# Supplementary Note: Sequential Mutations in a 63-Residue Minibinder Against 5-Formyltetrahydrofolate Cyclo-Ligase

## Target and site

The target is 5-formyltetrahydrofolate cyclo-ligase from *Filifactor*; the sequence shown may be one domain of it. This enzyme uses ATP to convert 5-formyltetrahydrofolate into 5,10-methenyltetrahydrofolate. Both the structures and the binding outcomes below are computed from modelled complexes, not measured.

Target sequence: MTKKEFRQFAIKKRNSLSSEERISFSNQILQHLINSEIYQDSKKIFMYLSFQSEVDTFQLLSRALQDNKEVYAPITLPDEKKLLCGRVEDPDRDLEKDFYGILSPILQDNNIASPTDIDFVIVPGAAFDIHGYRMGYGGGYYDCFLPTLSKNAKIVALAFEEQIYPDIPKENHDIKMQYIVTEKRFLIL

The site combines several parts of the target. One N-terminal helix supplies K4, Q8, I11, K12, R14 and N15. Loops supply Y48, F51, Q52, E54, F99, Y100, Y137 and G139, among others. Strand residues T76, D98 and I102 lie between them, and P78, D79, Y141 and Y142 come from further helices. The surface is rich in aromatic rings, with basic residues on the N-terminal helix.

The binder is a minibinder with four helices. Each trial changes the parent sequence, meaning the best design so far, and a variant replaces the parent only if it is predicted to bind better.

Starting binder sequence: MSLEEAARKFLEARRQPGQKRKAAKYFEKLFEMADAEEIREAFRKVDPDISEEELEKLNNYFR

Computed backbone of the complex, before any changes:
Amino acid sequence: MTKKEFRQFAIKKRNSLSSEERISFSNQILQHLINSEIYQDSKKIFMYLSFQSEVDTFQLLSRALQDNKEVYAPITLPDEKKLLCGRVEDPDRDLEKDFYGILSPILQDNNIASPTDIDFVIVPGAAFDIHGYRMGYGGGYYDCFLPTLSKNAKIVALAFEEQIYPDIPKENHDIKMQYIVTEKRFLIL
Amino acid sequence: MSLEEAARKFLEARRQPGQKRKAAKYFEKLFEMADAEEIREAFRKVDPDISEEELEKLNNYFR
């Protein structure tokens, strides 16, 4: 199975979860994460804003703001294959929806952080393996972004258990996840 | 359903008020079927006048 075929298979499998299952499992993932020391010790969180069948991150967003965390979310610069870290203080005020329905922070001169300031990163993906490798959606944005973090940053994937595989197709220089949180377990890698 | 047909249905639904759920469903199908470049090519084929700004925002989806 090619990498592309595997990605398509994994996305289709994730899309087969019902909305009720996605909500329930996302809540369980949230509870595992917020009860962890790595979350409790974090101060500056970069998190994806969930879309379609991804693990929901909007309850995590609300909780992180309630916990007085500085929250950042991706702003995409496609010409540079780059993610900016855009500050989110108020989701109703600070977010805009693009043509495809993805939410992102409104770009402003004073709301961008350096990736080196981030201490906790929540990463999306189509599939993950038990060794910590991640398969993204094919754009390569996180593959370019993750190496720009400080060495101390915690790299955490949120995934449904069905997205975890024994092995996935991978590249030699891909950054591994340090933690993967599912509805069933908290993997330390 | 072909990639071009899904692309056409997405664009039709996205550009009509009140069809956000339908547009999201077709985009989900595109996301299952193809990578970003293939989807952009399909969009260009079914709508040769589509703006490059709209196509570039597809990258927000493929992270």

The model does not place this starting binder on the target with confidence, so its contacts cannot be described.

## Trial 1: N59H

Bearing the N59H substitution, in helix 4, the binder is predicted to bind the target with about unchanged strength. The parent sequence stays as it was. Neither version is placed reliably, so no contact can be compared. Asparagine and histidine are both polar and can both hydrogen-bond, which may be why the exchange matters little.

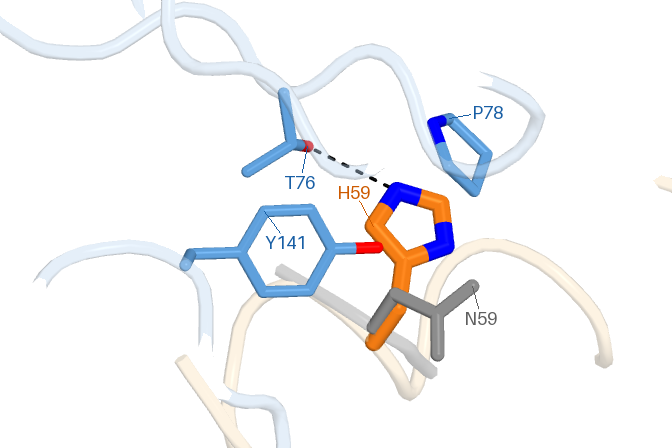
Close-up of N59H, with the old side chain in gray, the new one in orange and target residues T76, P78 and Y141 in blue. The close-ups each come from a single predicted structure, whose polar contacts are dashed; the text goes by what most predictions agree on, which may be fewer bonds.

## Trial 2: Y61L

The Y61L variant is thought to leave this binder less able to bind the target, and it is not carried forward. Position 61 is near the end of helix 4. The pose remains uncertain before and after, so the contacts offer no explanation. Leucine keeps the greasy character but loses the aromatic ring and the hydroxyl, and that loss may be the cost.

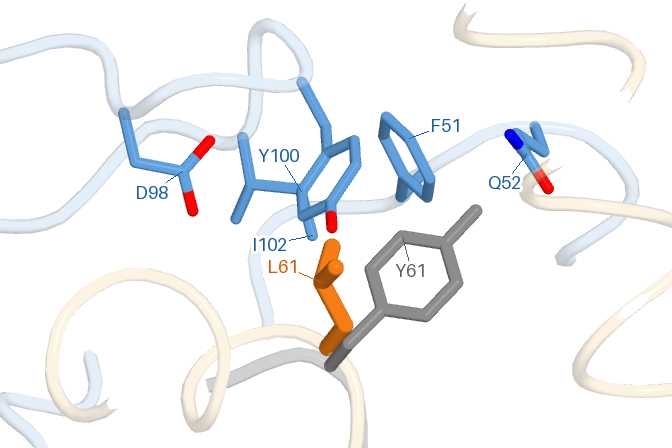
Close-up of Y61L, with target residues F51, Q52, D98, Y100 and I102.

## Trial 3: F10A

Under F10A, the interface with the target is predicted to become weaker, and the parent sequence is retained. Residue 10 lies in helix 1. With no dependable placement for either version, its partners are unknown. Alanine removes the whole aromatic ring, so a loss of hydrophobic surface is a reasonable inference.

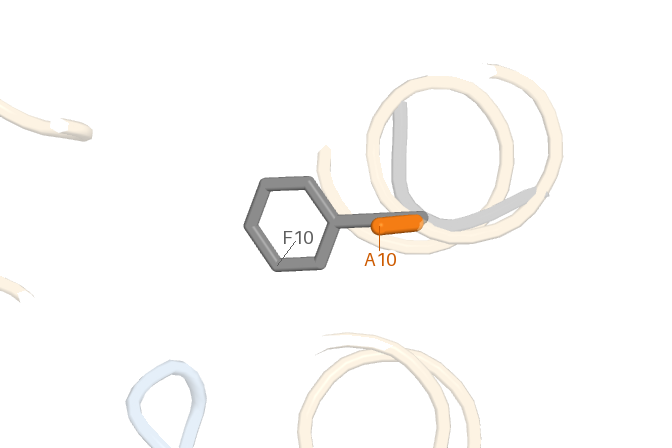
Close-up of F10A, with the old binder laid onto the new pose and no target residue close enough to be drawn.

## Trial 4: F10L + E32V

In comparison to the parent sequence, the binder carrying F10L + E32V shows a predicted loss of affinity for the target, and it is set aside. F10L replaces an aromatic ring in helix 1 with a branched aliphatic chain. E32V replaces a negative charge in helix 2 with a small hydrophobic group. Either change could be responsible; the trial does not separate them, and the uncertain pose gives no contacts to help.

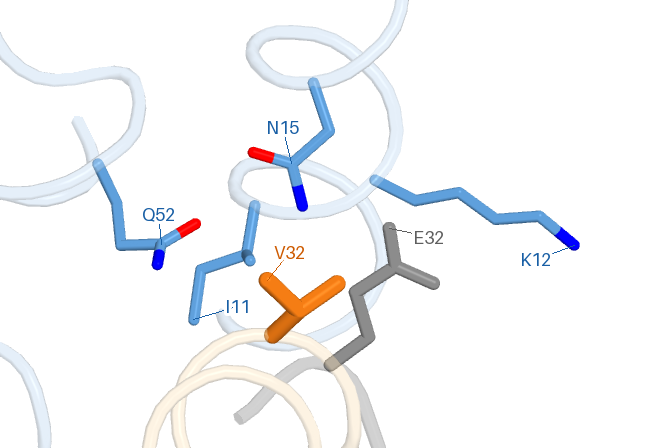
Close-up of E32V, with target residues I11, K12, N15 and Q52.

## Trial 5: E28D

With E28D introduced, the predicted affinity of the binder for the target falls, and the parent sequence does not change. This helix 2 mutation keeps the negative charge but shortens the side chain by one carbon. Contacts are again unresolved on both sides of the change. Since charge is conserved, the shorter reach is the likelier cause.

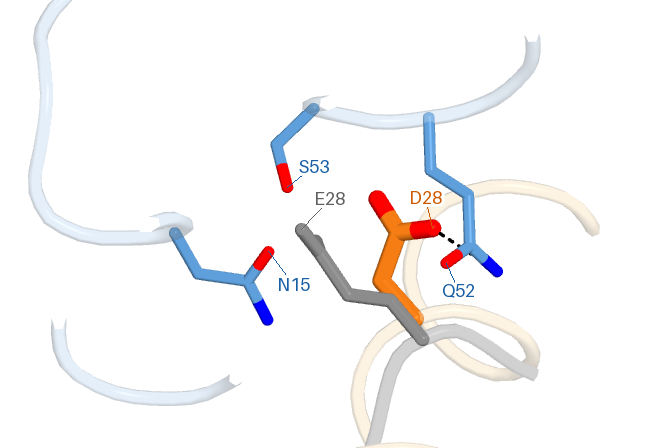
Close-up of E28D, with target residues N15, Q52 and S53.

## Trial 6: K57M

Put simply, K57M is expected to make this binder stick to the target less tightly, so the starting sequence is still the parent. Residue 57 is in helix 4. Methionine is about as long as lysine but has neither its charge nor its ability to hydrogen-bond. The position may therefore need a polar group, though without a trustworthy pose no contact confirms this.

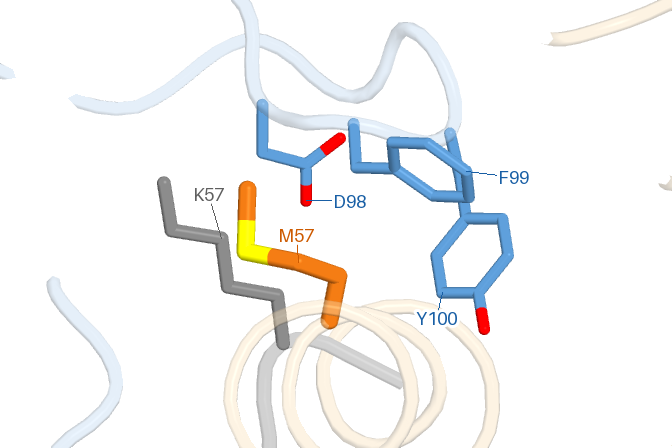
Close-up of K57M, with target residues D98, F99 and Y100.

## Trial 7: R14K + E54I

Bearing the R14K + E54I substitutions, the binder is predicted to bind the target much more strongly, and it becomes the new parent sequence. The earlier contacts are unknown, but those of the variant can be described. In helix 1, K14 lies against target F99, and its side chain hydrogen-bonds to the F99 backbone. In helix 4, I54 rests against F99 and Y100, while its own backbone hydrogen-bonds to Y100.

A hydrophobic side chain seems better suited than a charged glutamate to these two rings. Still, the mutations arrive together, and the gain cannot be divided between them.

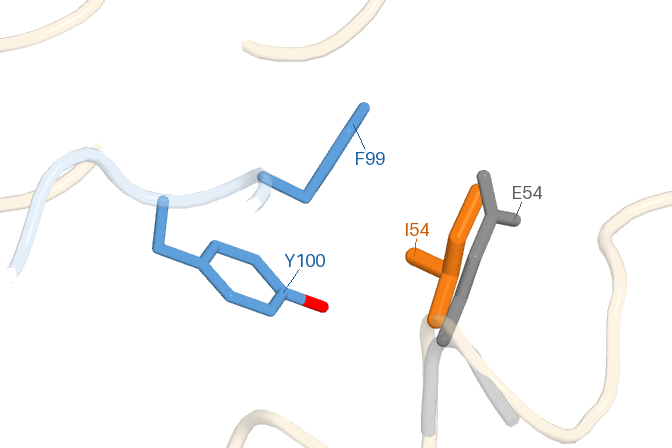
Close-up of E54I, with target residues F99 and Y100.

## Trial 8: K57Q

The K57Q variant is thought to leave this binder far better able to bind the target, and it replaces the parent sequence. Before the change, K57 touches only Y100. Afterward, Q57 touches both D98 and Y100, and its side chain hydrogen-bonds to the backbone of F99. Elsewhere, binder R63 gives up its contact with F51.

The likely advantage is a neutral side chain that can still hydrogen-bond. This also fits the earlier loss with methionine, which is neutral but cannot form such a bond.

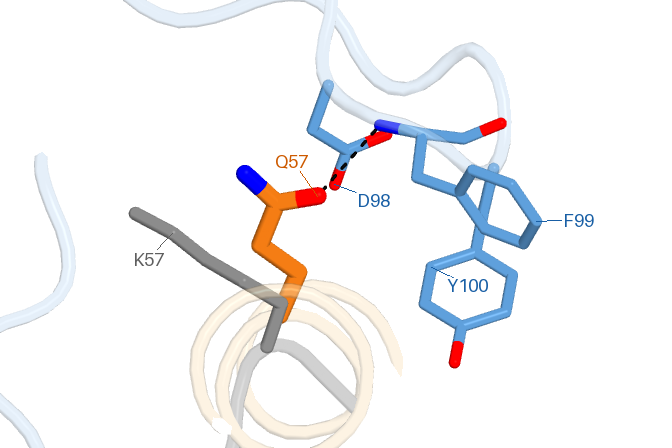
Close-up of K57Q, with target residues D98, F99 and Y100.

## Trial 9: L58G

Under L58G, the interface with the target is predicted to become much weaker, and the parent sequence stands. In helix 4, L58 rests against target Y100; G58 hardly reaches it. Other contacts disappear too: F31 leaves I11 and Y137, and R63 loses a backbone hydrogen bond with Y141. Glycine has no side chain to cover Y100 and also tends to loosen helices, so both effects may contribute.

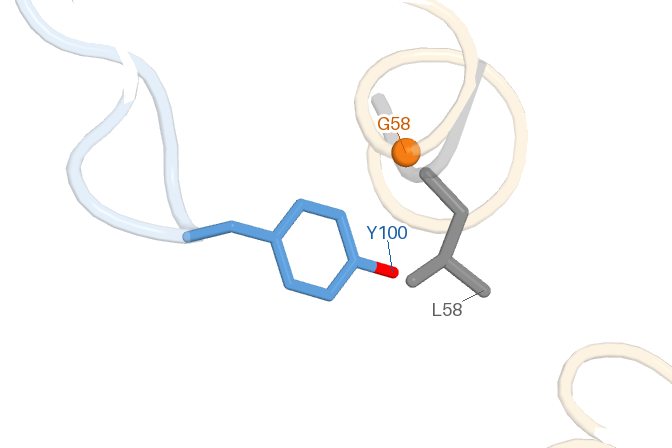
Close-up of L58G, with target residue Y100.

## Trial 10: E28K + F31Y

In comparison to the parent sequence, the binder carrying E28K + F31Y shows a predicted loss of affinity for the target, so it is not adopted. Both residues are in helix 2. E28 lies against target N15; K28 keeps that contact and adds Q52, but brings its positive charge near target R22. Y31 touches I11 and Y137, just as F31 does. The contacts do not settle which mutation is at fault.

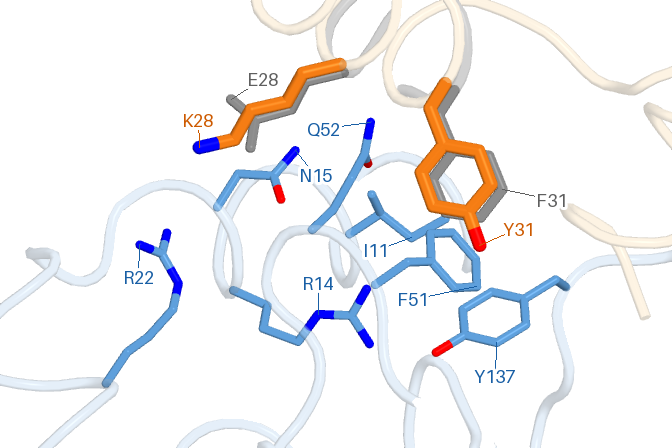
Close-up of E28K and F31Y, with target residues I11, R14, N15, R22, F51, Q52 and Y137.

## Trial 11: E28R

With E28R introduced, the predicted affinity of the binder for the target holds about steady, and the parent sequence is kept. The contact with target N15 is present before and after. Arginine reverses the charge but is long enough to preserve this contact, which may explain the tolerance. A positive charge at position 28 is therefore not enough, by itself, to account for the loss in trial 10.

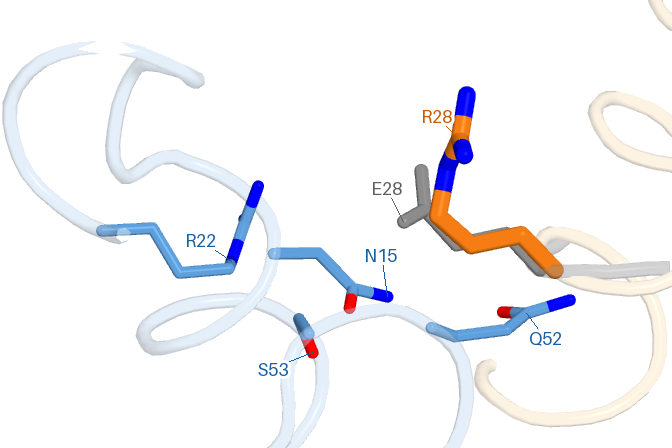
Close-up of E28R, with target residues N15, R22, Q52 and S53.

## Trial 12: M33S

Put simply, M33S is expected to make this binder stick to the target about as before, and the parent sequence remains in place. At the end of helix 2, residue 33 meets target Q8 through a backbone hydrogen bond. That bond is present with either methionine or serine. Because the backbone makes the contact, the side chain probably matters little.

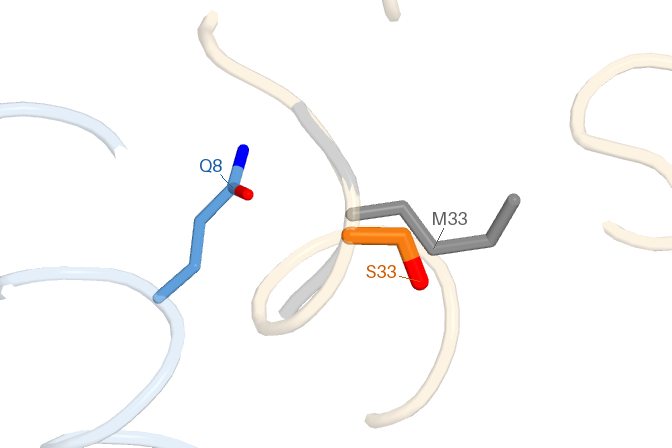
Close-up of M33S, with target residue Q8.

## Trial 13: F10Y

Bearing the F10Y substitution, the binder is predicted to bind the target with about unchanged strength, and the parent is not replaced. In helix 1, F10 lies against target F99 and Y100, and Y10 does the same. The added hydroxyl brings no new contact. Keeping the aromatic ring is probably what preserves the interaction.

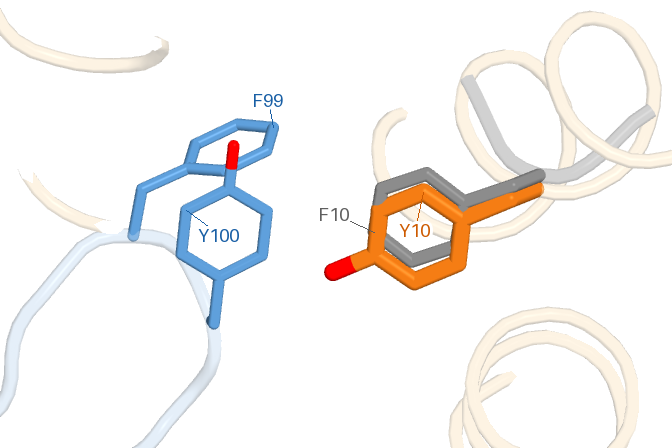
Close-up of F10Y, with target residues F99 and Y100.

## Trial 14: M33Q + Y61W

The M33Q + Y61W variant is thought to leave this binder about as able to bind the target, and the parent sequence continues unchanged. Q33 keeps the backbone hydrogen bond to Q8. In helix 4, Y61 touches F51, Y100 and I102; W61 keeps F51 and I102, loses Y100, and gains Q52 and E54 of the target. The larger ring seems to exchange one set of neighbors for another, though the pairing could hide small opposing effects.

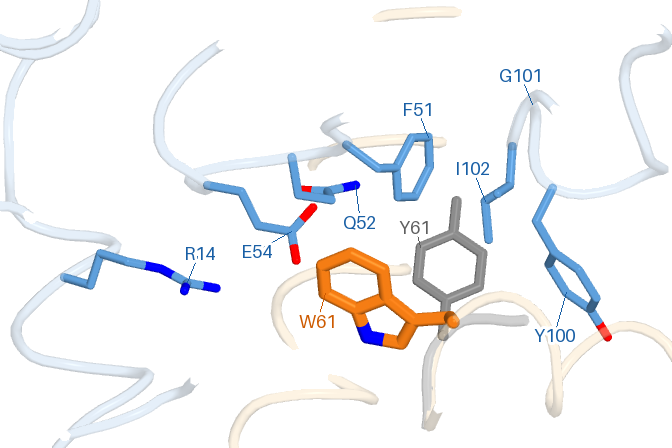
Close-up of Y61W, with target residues R14, F51, Q52, E54, Y100, G101 and I102.

## Trial 15: F10L + R63W

Under F10L + R63W, the interface with the target is predicted to become weaker, and the variant is dropped. L10 keeps F99 but loses Y100. At the C-terminus, R63 touches Y141 and Y142 and forms backbone hydrogen bonds with both. W63 still touches them and adds Y48, P74 and P124, but its backbone now bonds to Y137 instead. F31 also gains Q52.

More contacts do not bring a better prediction here. The lost aromatic ring at position 10 is one possible reason, but the two mutations are not separated.

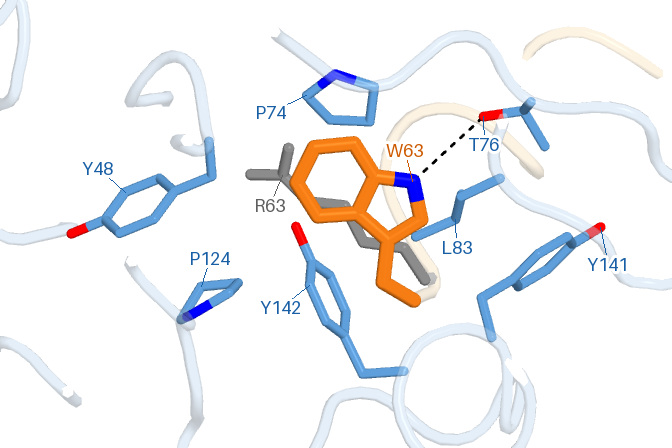
Close-up of R63W, with target residues Y48, P74, T76, L83, P124, Y141 and Y142.

## Trial 16: F27L

In comparison to the parent sequence, the binder carrying F27L shows a large predicted gain in affinity for the target and becomes the new parent. In helix 2, both F27 and L27 lie against target F51 and Y100. Nearby, F31 trades I11 and Y137 for Q52, while Y61 gains Y137 and gives up I102.

These exchanges do not clearly explain so large a gain. Leucine's smaller, more flexible side chain may simply fit better between the two rings.

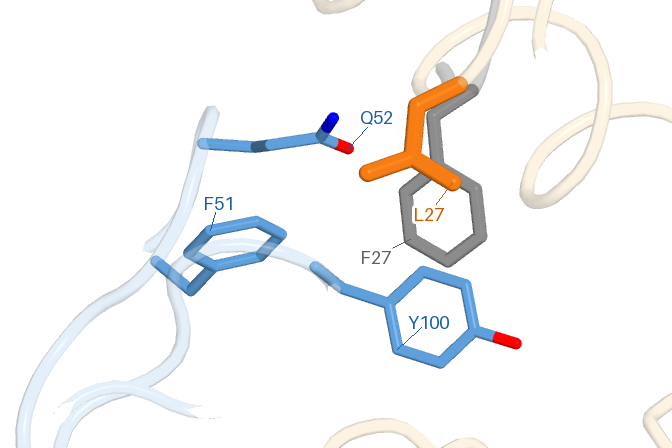
Close-up of F27L, with target residues F51, Q52 and Y100.

## Trial 17: F62W

With F62W introduced, the predicted affinity of the binder for the target falls, and the parent sequence is preserved. Residue 62 is in the C-terminal loop. Phenylalanine and tryptophan both touch target Y137, and both keep a backbone hydrogen bond with G139. The listed contacts therefore do not explain the loss; tryptophan's extra bulk may fit less comfortably.

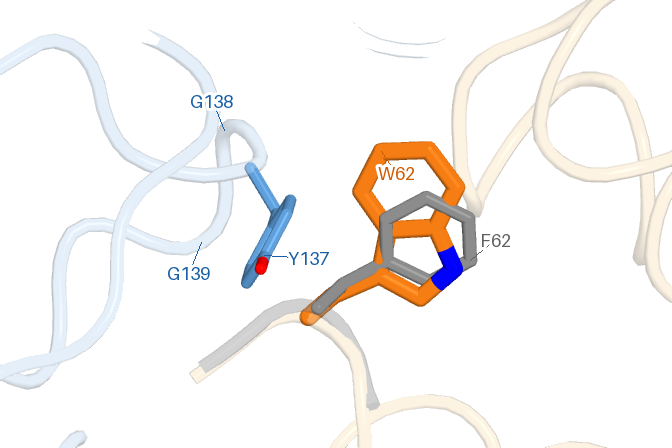
Close-up of F62W, with target residues Y137, G138 and G139.

## Trial 18: D35N

Put simply, D35N is expected to make this binder stick to the target about as before, and the parent sequence is again retained. In the loop after helix 2, D35 forms a salt bridge with target K4. The neutral N35 cannot, and hardly meets K4 at all. Binder E38 also pairs with K4, which may soften the loss.

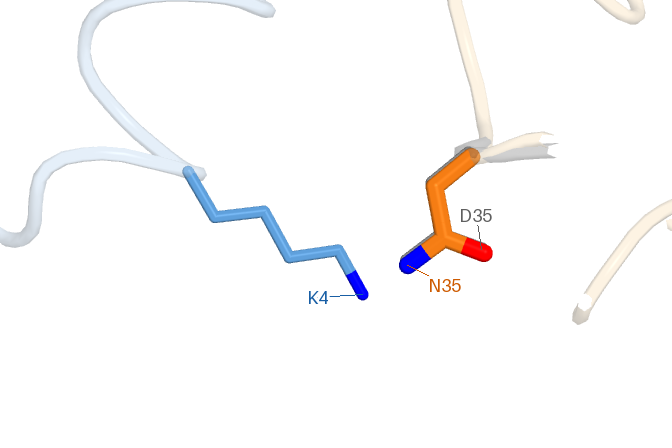
Close-up of D35N, with target residue K4.

## Final design

The best design is the parent sequence from trial 16, which carries R14K, E54I, K57Q and F27L. It is predicted to bind far better than the starting binder, and its interface is modelled with confidence.

Final binder sequence: MSLEEAARKFLEAKRQPGQKRKAAKYLEKLFEMADAEEIREAFRKVDPDISEEILEQLNNYFR

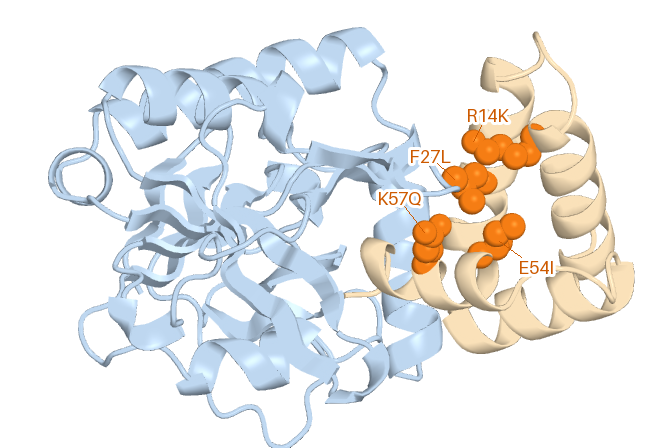
The whole final complex, with the target in pale blue, the binder in pale orange and the side chains that differ from the start as orange spheres.

## What this target wants from a binder

The predictions favor a binder that covers F51, F99 and Y100 with well-sized hydrophobic side chains and adds hydrogen bonds at the edges.

Position 10 favors an aromatic residue: phenylalanine and tyrosine perform alike, alanine is worse, and leucine appears only in losing pairs. Position 27 favors leucine over phenylalanine. Position 58 needs a real side chain such as leucine, and glycine there is strongly disfavored. Isoleucine at 54 and lysine at 14 make sensible contacts around F99, but they were tested only together.

Position 57 favors glutamine, which is neutral and can hydrogen-bond to the F99 backbone; lysine and methionine both do less well. At 61, tyrosine is preferred to leucine, while tryptophan is tolerated alongside M33Q. At 62, phenylalanine is preferred to tryptophan.

Other positions are more forgiving. Position 33 works through its backbone and accepts several side chains. Position 35 does not depend on its charge. Position 28 accepts glutamate or arginine, but the shorter aspartate does worse. Position 59 accepts asparagine or histidine, although that comparison lacks a reliable pose.

Some contacts in the final model remain untested. N60 hydrogen-bonds to T76 and D98, and R63 forms a salt bridge with target E54, so both are reasonable to keep. Binder E56 sits near the like-charged D79 and may be worth changing.

The main things to avoid are cutting away side chains that cover Y100, adding bulk where the fit is already good, and assuming that more contacts mean stronger predicted binding.